# A minibinder against a Burkholderia sigma factor-like protein

A lysine stood in a loop just past the end of a β-strand, offering a binder both a positive charge and a long hydrocarbon stem. It marked one end of a site, made up of that strand and a neighbouring helix, on a sigma factor-like helix-turn-helix DNA-binding protein from Burkholderia.

Target sequence: MAVTYLKKLSAEEILAGLATNPAVVSASVKLDKKQGVMKTVATMGDGQVRVQKLVGKSFKEMTVFDPAGVSPDERRDLVVRLRGANMTQAEIADHLGVSQATVSLDLRKAKNTLK

Starting binder, 63 residues: ELSLEELVELIKEKARDLDEIEEIMREVAELIRAGKIRLIRDGKPVPAKLEDNEDSLYIRLKF

A model of the two together, with the target as the first chain:
């Protein structure tokens, strides 16, 4: 249970979840001192990708990507849409659980298909 | 050896904000790079990739 307001940081709960949840098969943690940000990316055994981002104590963001049933063409379309929404290629890669090289190739293929 | 559960407990005990969490994580990262400790989960070593600079620390784990 429960919440111990004086001792507990939500960052600690995120880290504990990465450390102890057997469904997590890989994880990354980025701590950015300049911006006061912690970003975690967890890849689950079923292929889901969970991204959690904390800015200070007051701003929290979480996304889940489920790759089930997503074709390579659908992934490419999603990459194009996310890039158009000003996500960087590195951010897209983290959220989709693919390499930045894959994101770059998806963007290049999308350009070529439009011709 | 340092288990991931022990690392989390150390963070819970010692750190009050993200800056202190980062300090602990950097100390652990230095020990890993020096070969003085390795991270353990469920009794198995956990490979870690570490990248850091003055502004950020990045740790990637494969279980």
């Amino acid at each position: 249970m429960a919440v111990t307001y004086l001792k507990k940081l939500s960052a600690e709960e995120i880290l504990a979840g990465l450390a102890t949840n057997p469904a997590v098969v890989s994880a990354s943690v980025k701590l950015d001192k300049k911006q006061g940000v912690m970003k975690t990316v967890a890849t689950m055994g079923d292929g889901q990708v969970r991204v959690q981002k904390l800015v200070g104590k007051s701003f929290k963001e979480m996304t889940v990507f489920d790759p089930a049933g997503v074709s390579p063409d659908e992934r490419r379309d999603l990459v194009v849409r996310l890039r158009g929404a000003n996500m960087t290629q590195a951010e897209i890669a983290d959220h989709l659980g693919v390499s930045q090289a894959t994101v770059s190739l998806d963007l290049r293929k999308a350009k070529n298909t439009l011709k | 050896e340092l288990s991931l559960e022990e690392l989390v407990e150390l963070i819970k005990e010692k750190a009050r904000d993200l800056d202190e969490i980062e300090e602990i994580m950097r100390e652990v990262a230095e020990l890993i790079r020096a070969g003085k400790i390795r991270l353990i989960r469920d009794g198995k070593p956990v490979p870690a990739k570490l990248e850091d600079n003055e502004d950020s620390l990045y740790i990637r784990l494969k279980f």

All structures and binding effects described here came from computation rather than measurement.

In the starting model, the binder's second strand and the loops at its ends paired with the target backbone from Val25 to that lysine, Lys33. The binder's first helix lay against the target helix, and its second helix covered target Leu31. Each step changed the reference, the best design up to that point, which was initially the starting binder.

## Step 1: L18F, E22D and R41I

Predicted binding after L18F, E22D and R41I was far worse than that of the reference, and no reliable pose emerged. Binder Leu18 had rested against target Met38, and Glu22 against target Leu31 and Lys33. Binder Arg41, in a loop, had hydrogen-bonded to the target backbone at Ala19, Asn21 and Val24. Isoleucine's side chain cannot make such bonds, a plausible cause, although the bulkier phenylalanine and shorter aspartate may have contributed.

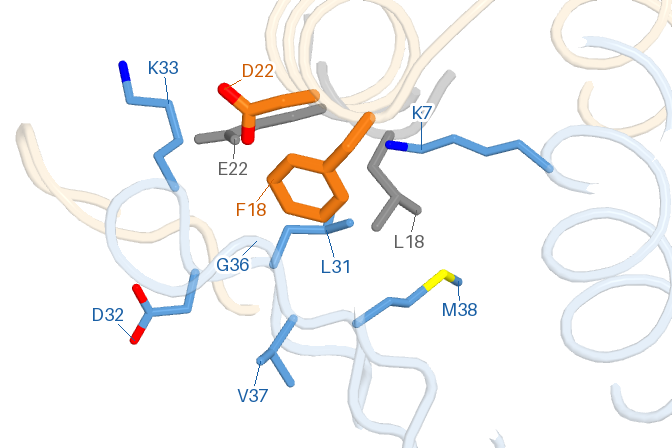
L18F and E22D near target Leu31, Lys33 and Met38, with old side chains gray, new ones orange and target residues blue. Here and below, any dashes link polar atoms that lie close in one sampled model; the discussion ignores those that don't recur across predictions.

## Step 2: E54K, Y58L and F63P

Following E54K, Y58L and F63P, the complex showed severely impaired predicted binding and could not be modelled with confidence. Binder Glu54 had grazed target Lys33, and Tyr58 had covered target Ser28 and Lys30. Binder Phe63 had lain along target Val24 to Ser26, pairing its backbone with Val25. Proline lacks both the ring's broad face and a backbone NH, so it may have frayed the pairing, but it was not tested alone.

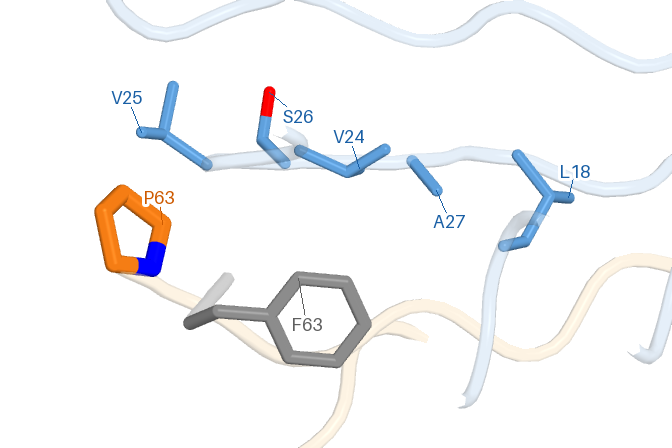
F63P, laid onto the earlier pose, beside target Val24 to Ala27.

## Step 3: K12L

In this binder, K12L sharply reduced predicted binding, leaving no dependable pose. Lys12, on the binder's first helix, had lain against target Glu12, with the acidic Glu13 next door. Leucine kept the hydrocarbon but lost the charge, which suggests that this patch favored a long, positive partner.

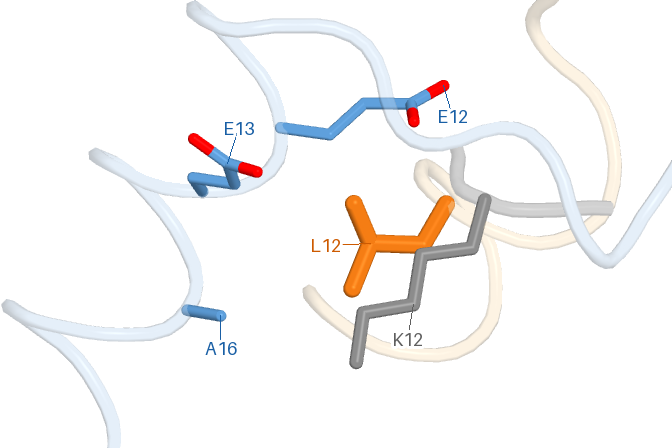
K12L facing target Glu12, Glu13 and Ala16.

## Step 4: E22F, E23D and D55N

With E22F, E23D and D55N, predicted binding improved, and the variant became the reference. Binder Phe22 met target Leu31 and Lys33 as the glutamate had, but with a nonpolar ring better suited to a leucine and a lysine stem. Binder Asp23 formed a salt bridge with Lys33, where Glu23 had made no lasting contact. Asn55 kept the binder's backbone bond to Lys33 and its contact with target Lys34. Binder Asp19 also settled against Lys33, and Leu57 against Leu31. The credit belonged to the changes as a group.

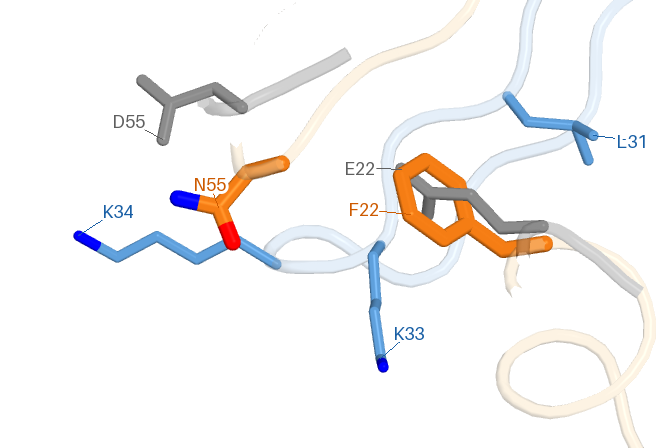
D55N and E22F around target Leu31, Lys33 and Lys34.

## Step 5: L4V, V8F and F22M

Once L4V, V8F and F22M were made, the predicted interaction was undermined. Binder Val4 still reached target Ala19, while Phe8 traded valine's contact with target Ala16 for Leu15 and Ala19. Binder Met22 spanned target Leu31 to Lys33. Despite new contacts elsewhere, the Asp23 salt bridge disappeared, and binder Met25 and Leu57 left Leu31. A looser cover over that leucine may explain the decline.

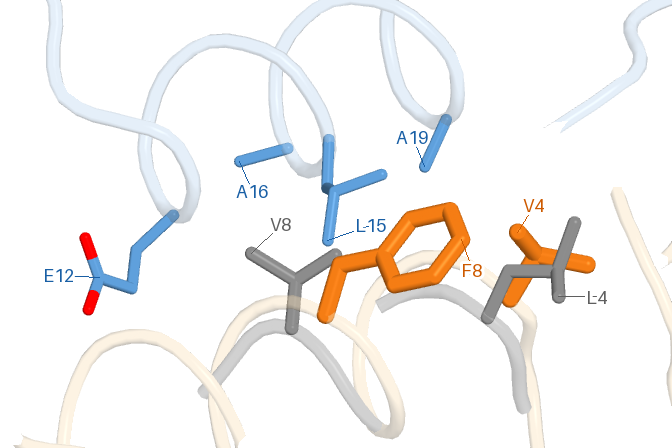
V8F and L4V against target Leu15, Ala16 and Ala19.

## Step 6: E1D, R41F and N55D

Predicted binding after E1D, R41F and N55D was worse than that of the reference. Binder position 1 stayed clear of the target, and Asp55 kept the asparagine's contacts. Binder Phe41 leaned on target Ala19 and Pro22 but gave up arginine's hydrogen bonds. Backbone carbonyls at the end of a helix suit a positive hydrogen-bond donor, and nonpolar contact was probably a poor substitute.

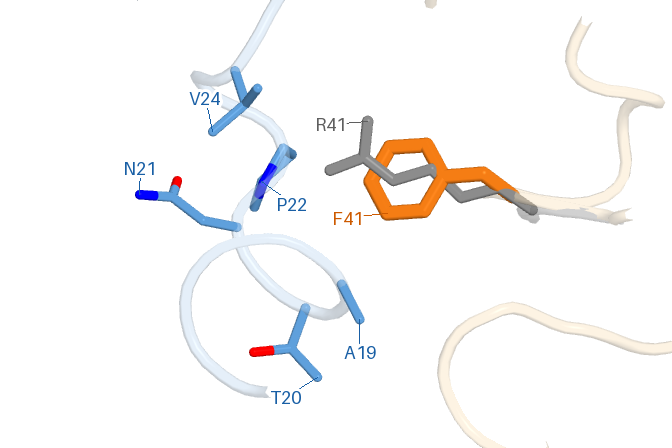
R41F beside target Ala19 to Pro22 and Val24.

## Step 7: L18Y, D19E and L61I

Following L18Y, D19E and L61I, the complex showed impaired predicted binding. Binder Tyr18 moved from leucine's partner, target Met38, to target Ala11, Gly36, Leu54 and Gly56, hydrogen-bonding to the Gly56 backbone. Binder Glu19 stayed against target Lys33, and Ile61 stayed paired with target Ala27. The wider contacts did not account for the loss.

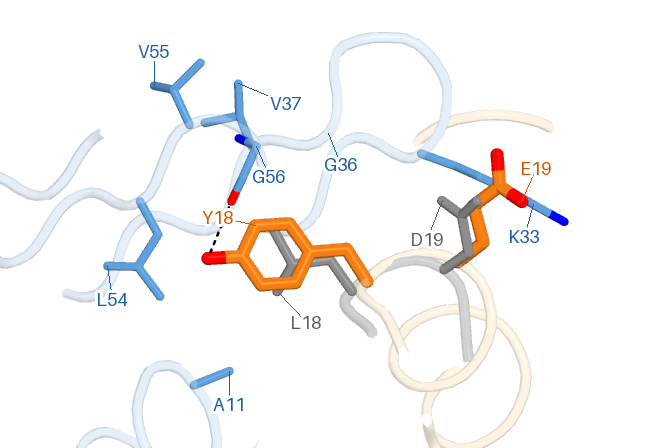
L18Y and D19E among target Ala11, Lys33, Gly36, Leu54 and Gly56.

## Step 8: D23E

In this binder, D23E did not appreciably alter predicted binding, and Asp23 was retained. The longer acid still bridged to target Lys33, although binder Asp19 lost touch with that lysine and Phe22 with target Leu31. The flexible lysine could apparently meet either acid.

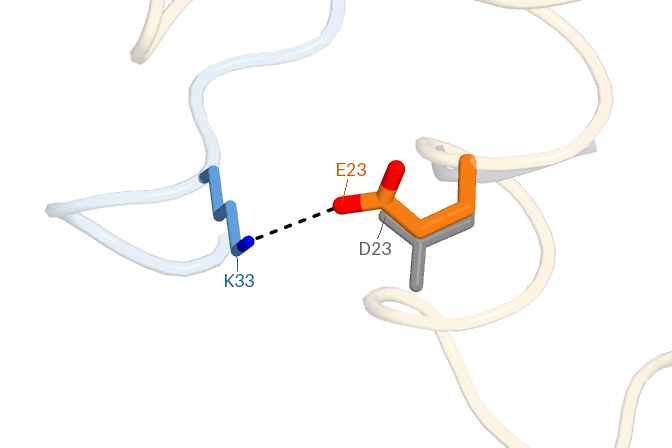
D23E beside target Lys33.

## Step 9: L4Q, D19N and I21L

With L4Q, D19N and I21L, predicted binding weakened greatly, and the pose shifted. Binder Gln4 lost leucine's contact with target Ala19, while Asn19 remained at target Lys33. Binder Leu21 engaged target Leu31, which isoleucine had only skimmed. Contacts formed near target Lys7 and Ser10, but binder Val8 and Lys12 left their partners and Phe63 lost its backbone bond. A polar residue at position 4 may have unseated the first helix, or the reshaped position 21 may have moved it.

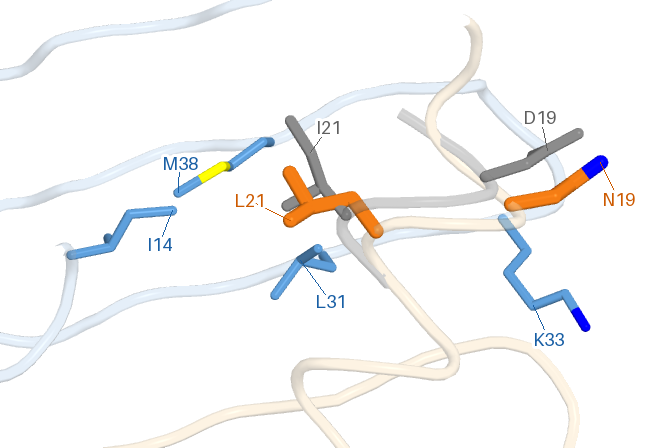
I21L and D19N near target Leu31, Lys33 and Met38, with the old binder laid onto the new pose.

## Step 10: L57Y

Once L57Y was made, the predicted interaction was badly undermined. This residue on the binder's strand kept its backbone bond to target Leu31 but lost its side-chain contact there, and binder Leu18 left target Met38. New contacts with target Lys8 and Thr20 did not compensate. The large, polar-tipped ring probably fitted this nonpolar junction less well than leucine.

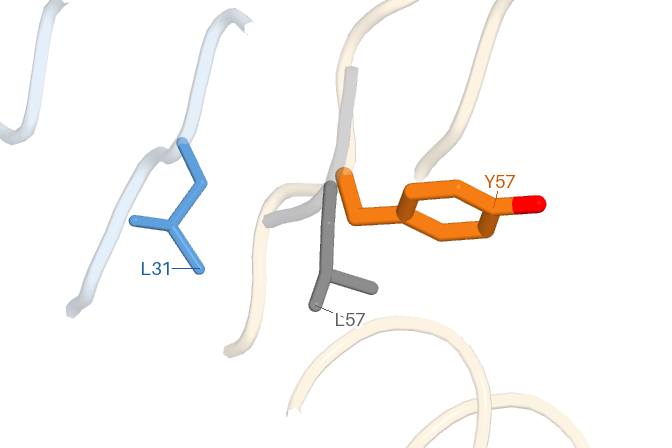
L57Y next to target Leu31.

## Step 11: I21Q, M25H and R41M

Predicted binding after I21Q, M25H and R41M was far worse than that of the reference, with no trustworthy pose. Binder Ile21 had lightly touched the target helix and Leu31, and Met25 had helped cover Leu31. The changes made that cover more polar while removing the hydrogen-bonding group of binder Arg41; either could have been costly.

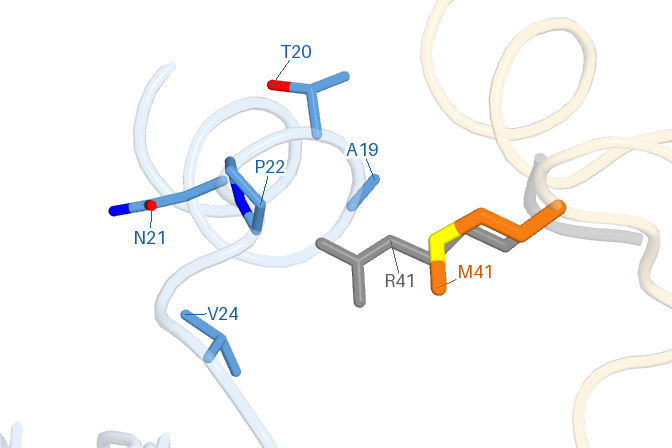
R41M, laid onto the earlier pose, by target Ala19 to Pro22 and Val24.

## Step 12: D23N

Following D23N, the complex showed essentially unchanged predicted binding, and the reference stood. The binder's neutral amide only brushed target Lys33, so the salt bridge was gone at no evident cost. It had probably contributed little, as is common for charge pairs exposed to water.

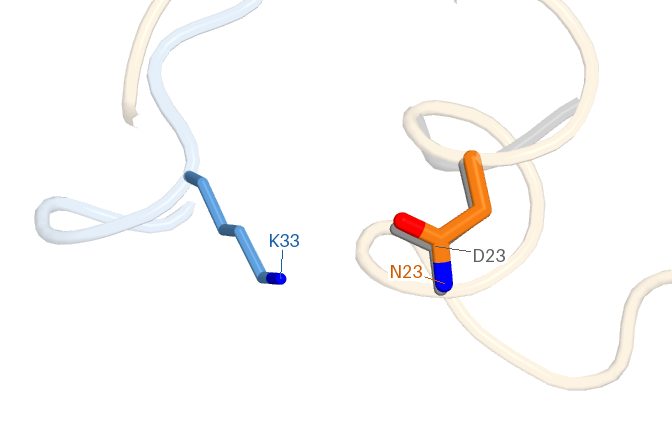
D23N beside target Lys33.

## Step 13: D23Q, N55Y and Y58F

In this binder, D23Q, N55Y and Y58F greatly reduced predicted binding, and no convincing pose remained. Step 12 made the lost charge at binder position 23 an unlikely culprit. More probably, tyrosine disturbed the binder loop that met target Lys33 and Lys34, or the hydroxyl of binder Tyr58 mattered over the polar target Ser28 and Lys30.

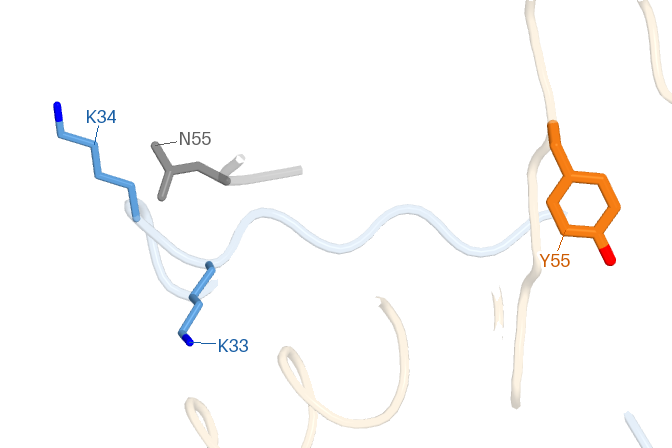
N55Y, laid onto the earlier pose, near target Lys33 and Lys34.

## Step 14: I11V, L57Y and I59L

With I11V, L57Y and I59L, predicted binding weakened. Binder Val11 kept a faint contact with target Leu15 but lost isoleucine's with Glu12, and binder Leu59 stayed paired with target Val29. This time binder Tyr57 retained both backbone and side-chain contact with target Leu31. The loss was smaller than in step 10, suggesting that neighbouring changes partly accommodated the ring.

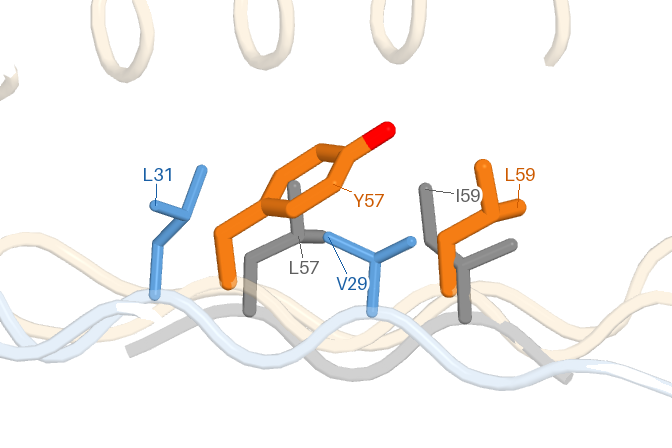
L57Y and I59L opposite target Val29 and Leu31.

## Step 15: E5V, D19A and L61M

Once E5V, D19A and L61M were made, the predicted interaction was strengthened, giving a new reference. Binder Val5 lightly met target Ala19 and Thr20, where glutamate had had no stable partner. Binder Ala19 still touched target Lys33, and Met61 kept the backbone bond to target Ala27. Binder Val8 additionally reached target Leu15, and binder Leu18 reached target Gly36 and Val37. Closer nonpolar seating of the helices may have helped, though no change was isolated.

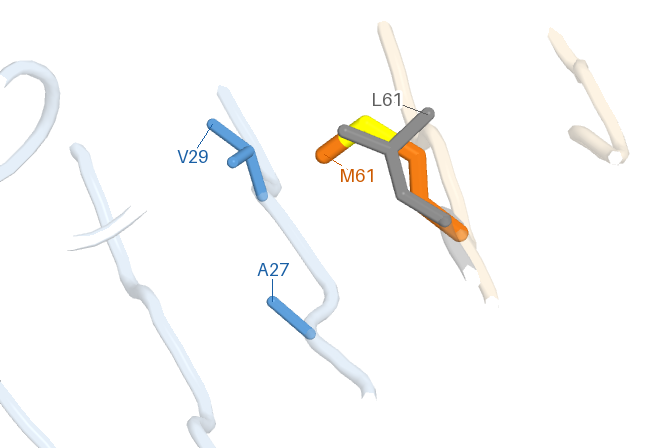
L61M opposite target Ala27 and Val29.

## Step 16: E1S

Predicted binding after E1S was better than that of the reference, so the serine was carried forward. Neither residue at the binder's N-terminus made steady contact with the target, and binder Asn55 lost hydrogen bonds to target Asp32 and the Lys34 backbone. The contacts did not explain the gain.

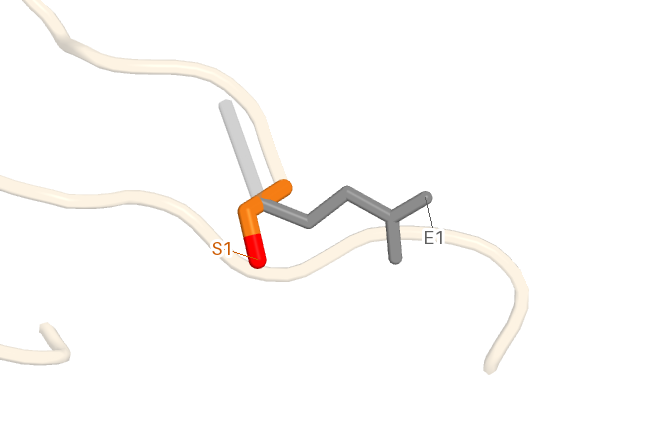
E1S, with no target residue close enough to be drawn.

## Step 17: L4F

Following L4F, the complex showed about the same predicted binding, and leucine was kept. The binder's new ring preserved the contact with target Ala19 and extended to target Leu18. The position seemed to tolerate extra nonpolar bulk without rewarding it.

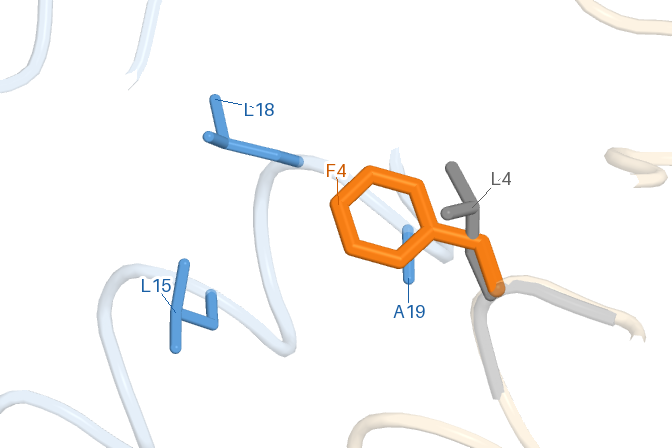
L4F against target Leu15, Leu18 and Ala19.

## Step 18: R60K

In this binder, R60K left predicted binding much as it was, and the reference remained. Lysine lay against target Ser28 as arginine had. Binder Ile59 gained contact with target Val29, while Tyr58 lost target Lys30. Either long, basic side chain appeared to serve.

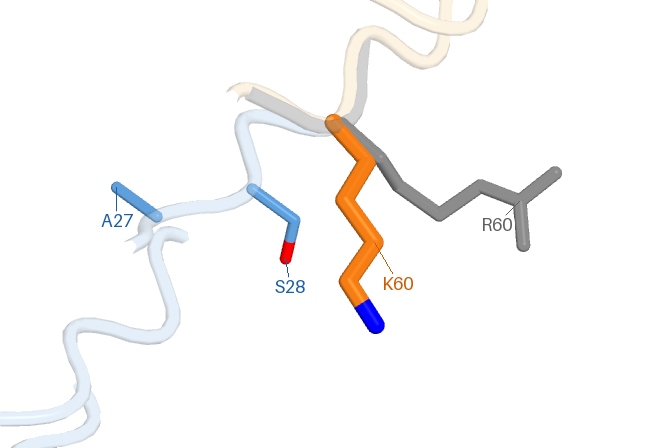
R60K beside target Ala27 and Ser28.

## Step 19: A15N, R41Q and E54Q

With A15N, R41Q and E54Q, predicted binding weakened sharply. Binder Asn15 grazed target Glu12 as alanine had, and Gln54 lost a marginal contact with target Lys33. In the reference, binder Arg41 had bonded to the target backbone at Leu18, Ala19 and Asn21; glutamine reached only Ala19. Binder Phe63 also left target Ala27. The shorter, neutral donor at position 41 was the likeliest cause, though not an isolated one.

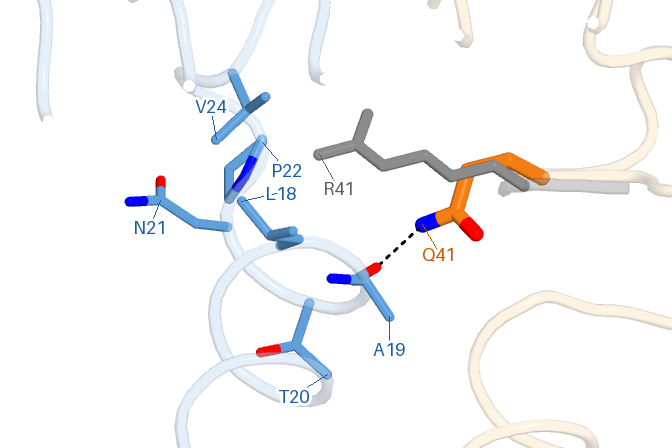
R41Q by target Leu18 to Pro22 and Val24.

## The resulting design

The best design came from step 16 and carried E1S, E5V, D19A, E22F, E23D, D55N and L61M. Its predicted binding was far better than that of the starting binder, and its interface was modelled with confidence.

Final binder: SLSLVELVELIKEKARDLAEIFDIMREVAELIRAGKIRLIRDGKPVPAKLEDNENSLYIRMKF

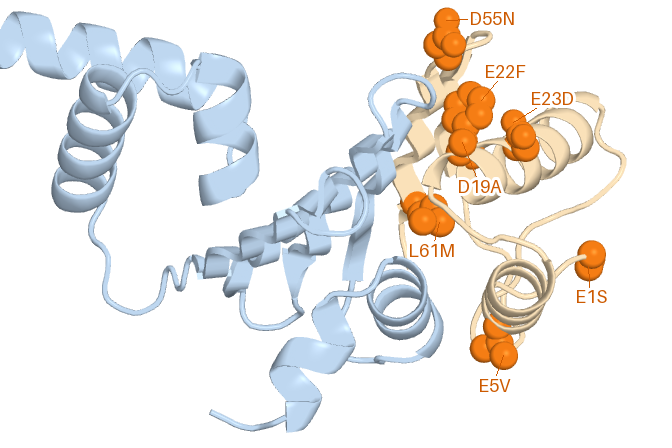
The whole final complex, with the target pale blue, the binder pale orange and side chains that differ from the start as orange spheres.

## What the target wanted

The predictions favored a binder whose backbone paired with target Val25, Ala27, Val29, Leu31 and Lys33, with Asn55 at one end and Phe63 at the other. Target Leu31 was best covered by nonpolar side chains, from binder Phe22, Met25 and Leu57. Along the target helix, the models favored nonpolar residues at binder positions 4 and 8, and binder Lys12, which contacted target Glu12 and finally formed a salt bridge with Glu13. Binder Arg41 held the backbone at that helix's end; every variant lacking it fared worse, though each carried other changes.

Binder position 23 accepted either acid or asparagine, position 60 either arginine or lysine, and position 4 either leucine or phenylalanine. The clearest things to avoid were leucine at binder position 12 and tyrosine at 57. Combined changes also argued, less firmly, against polar residues at 4, 21 and 25, tyrosine at 18 or 55, loss of Tyr58, and proline at 63.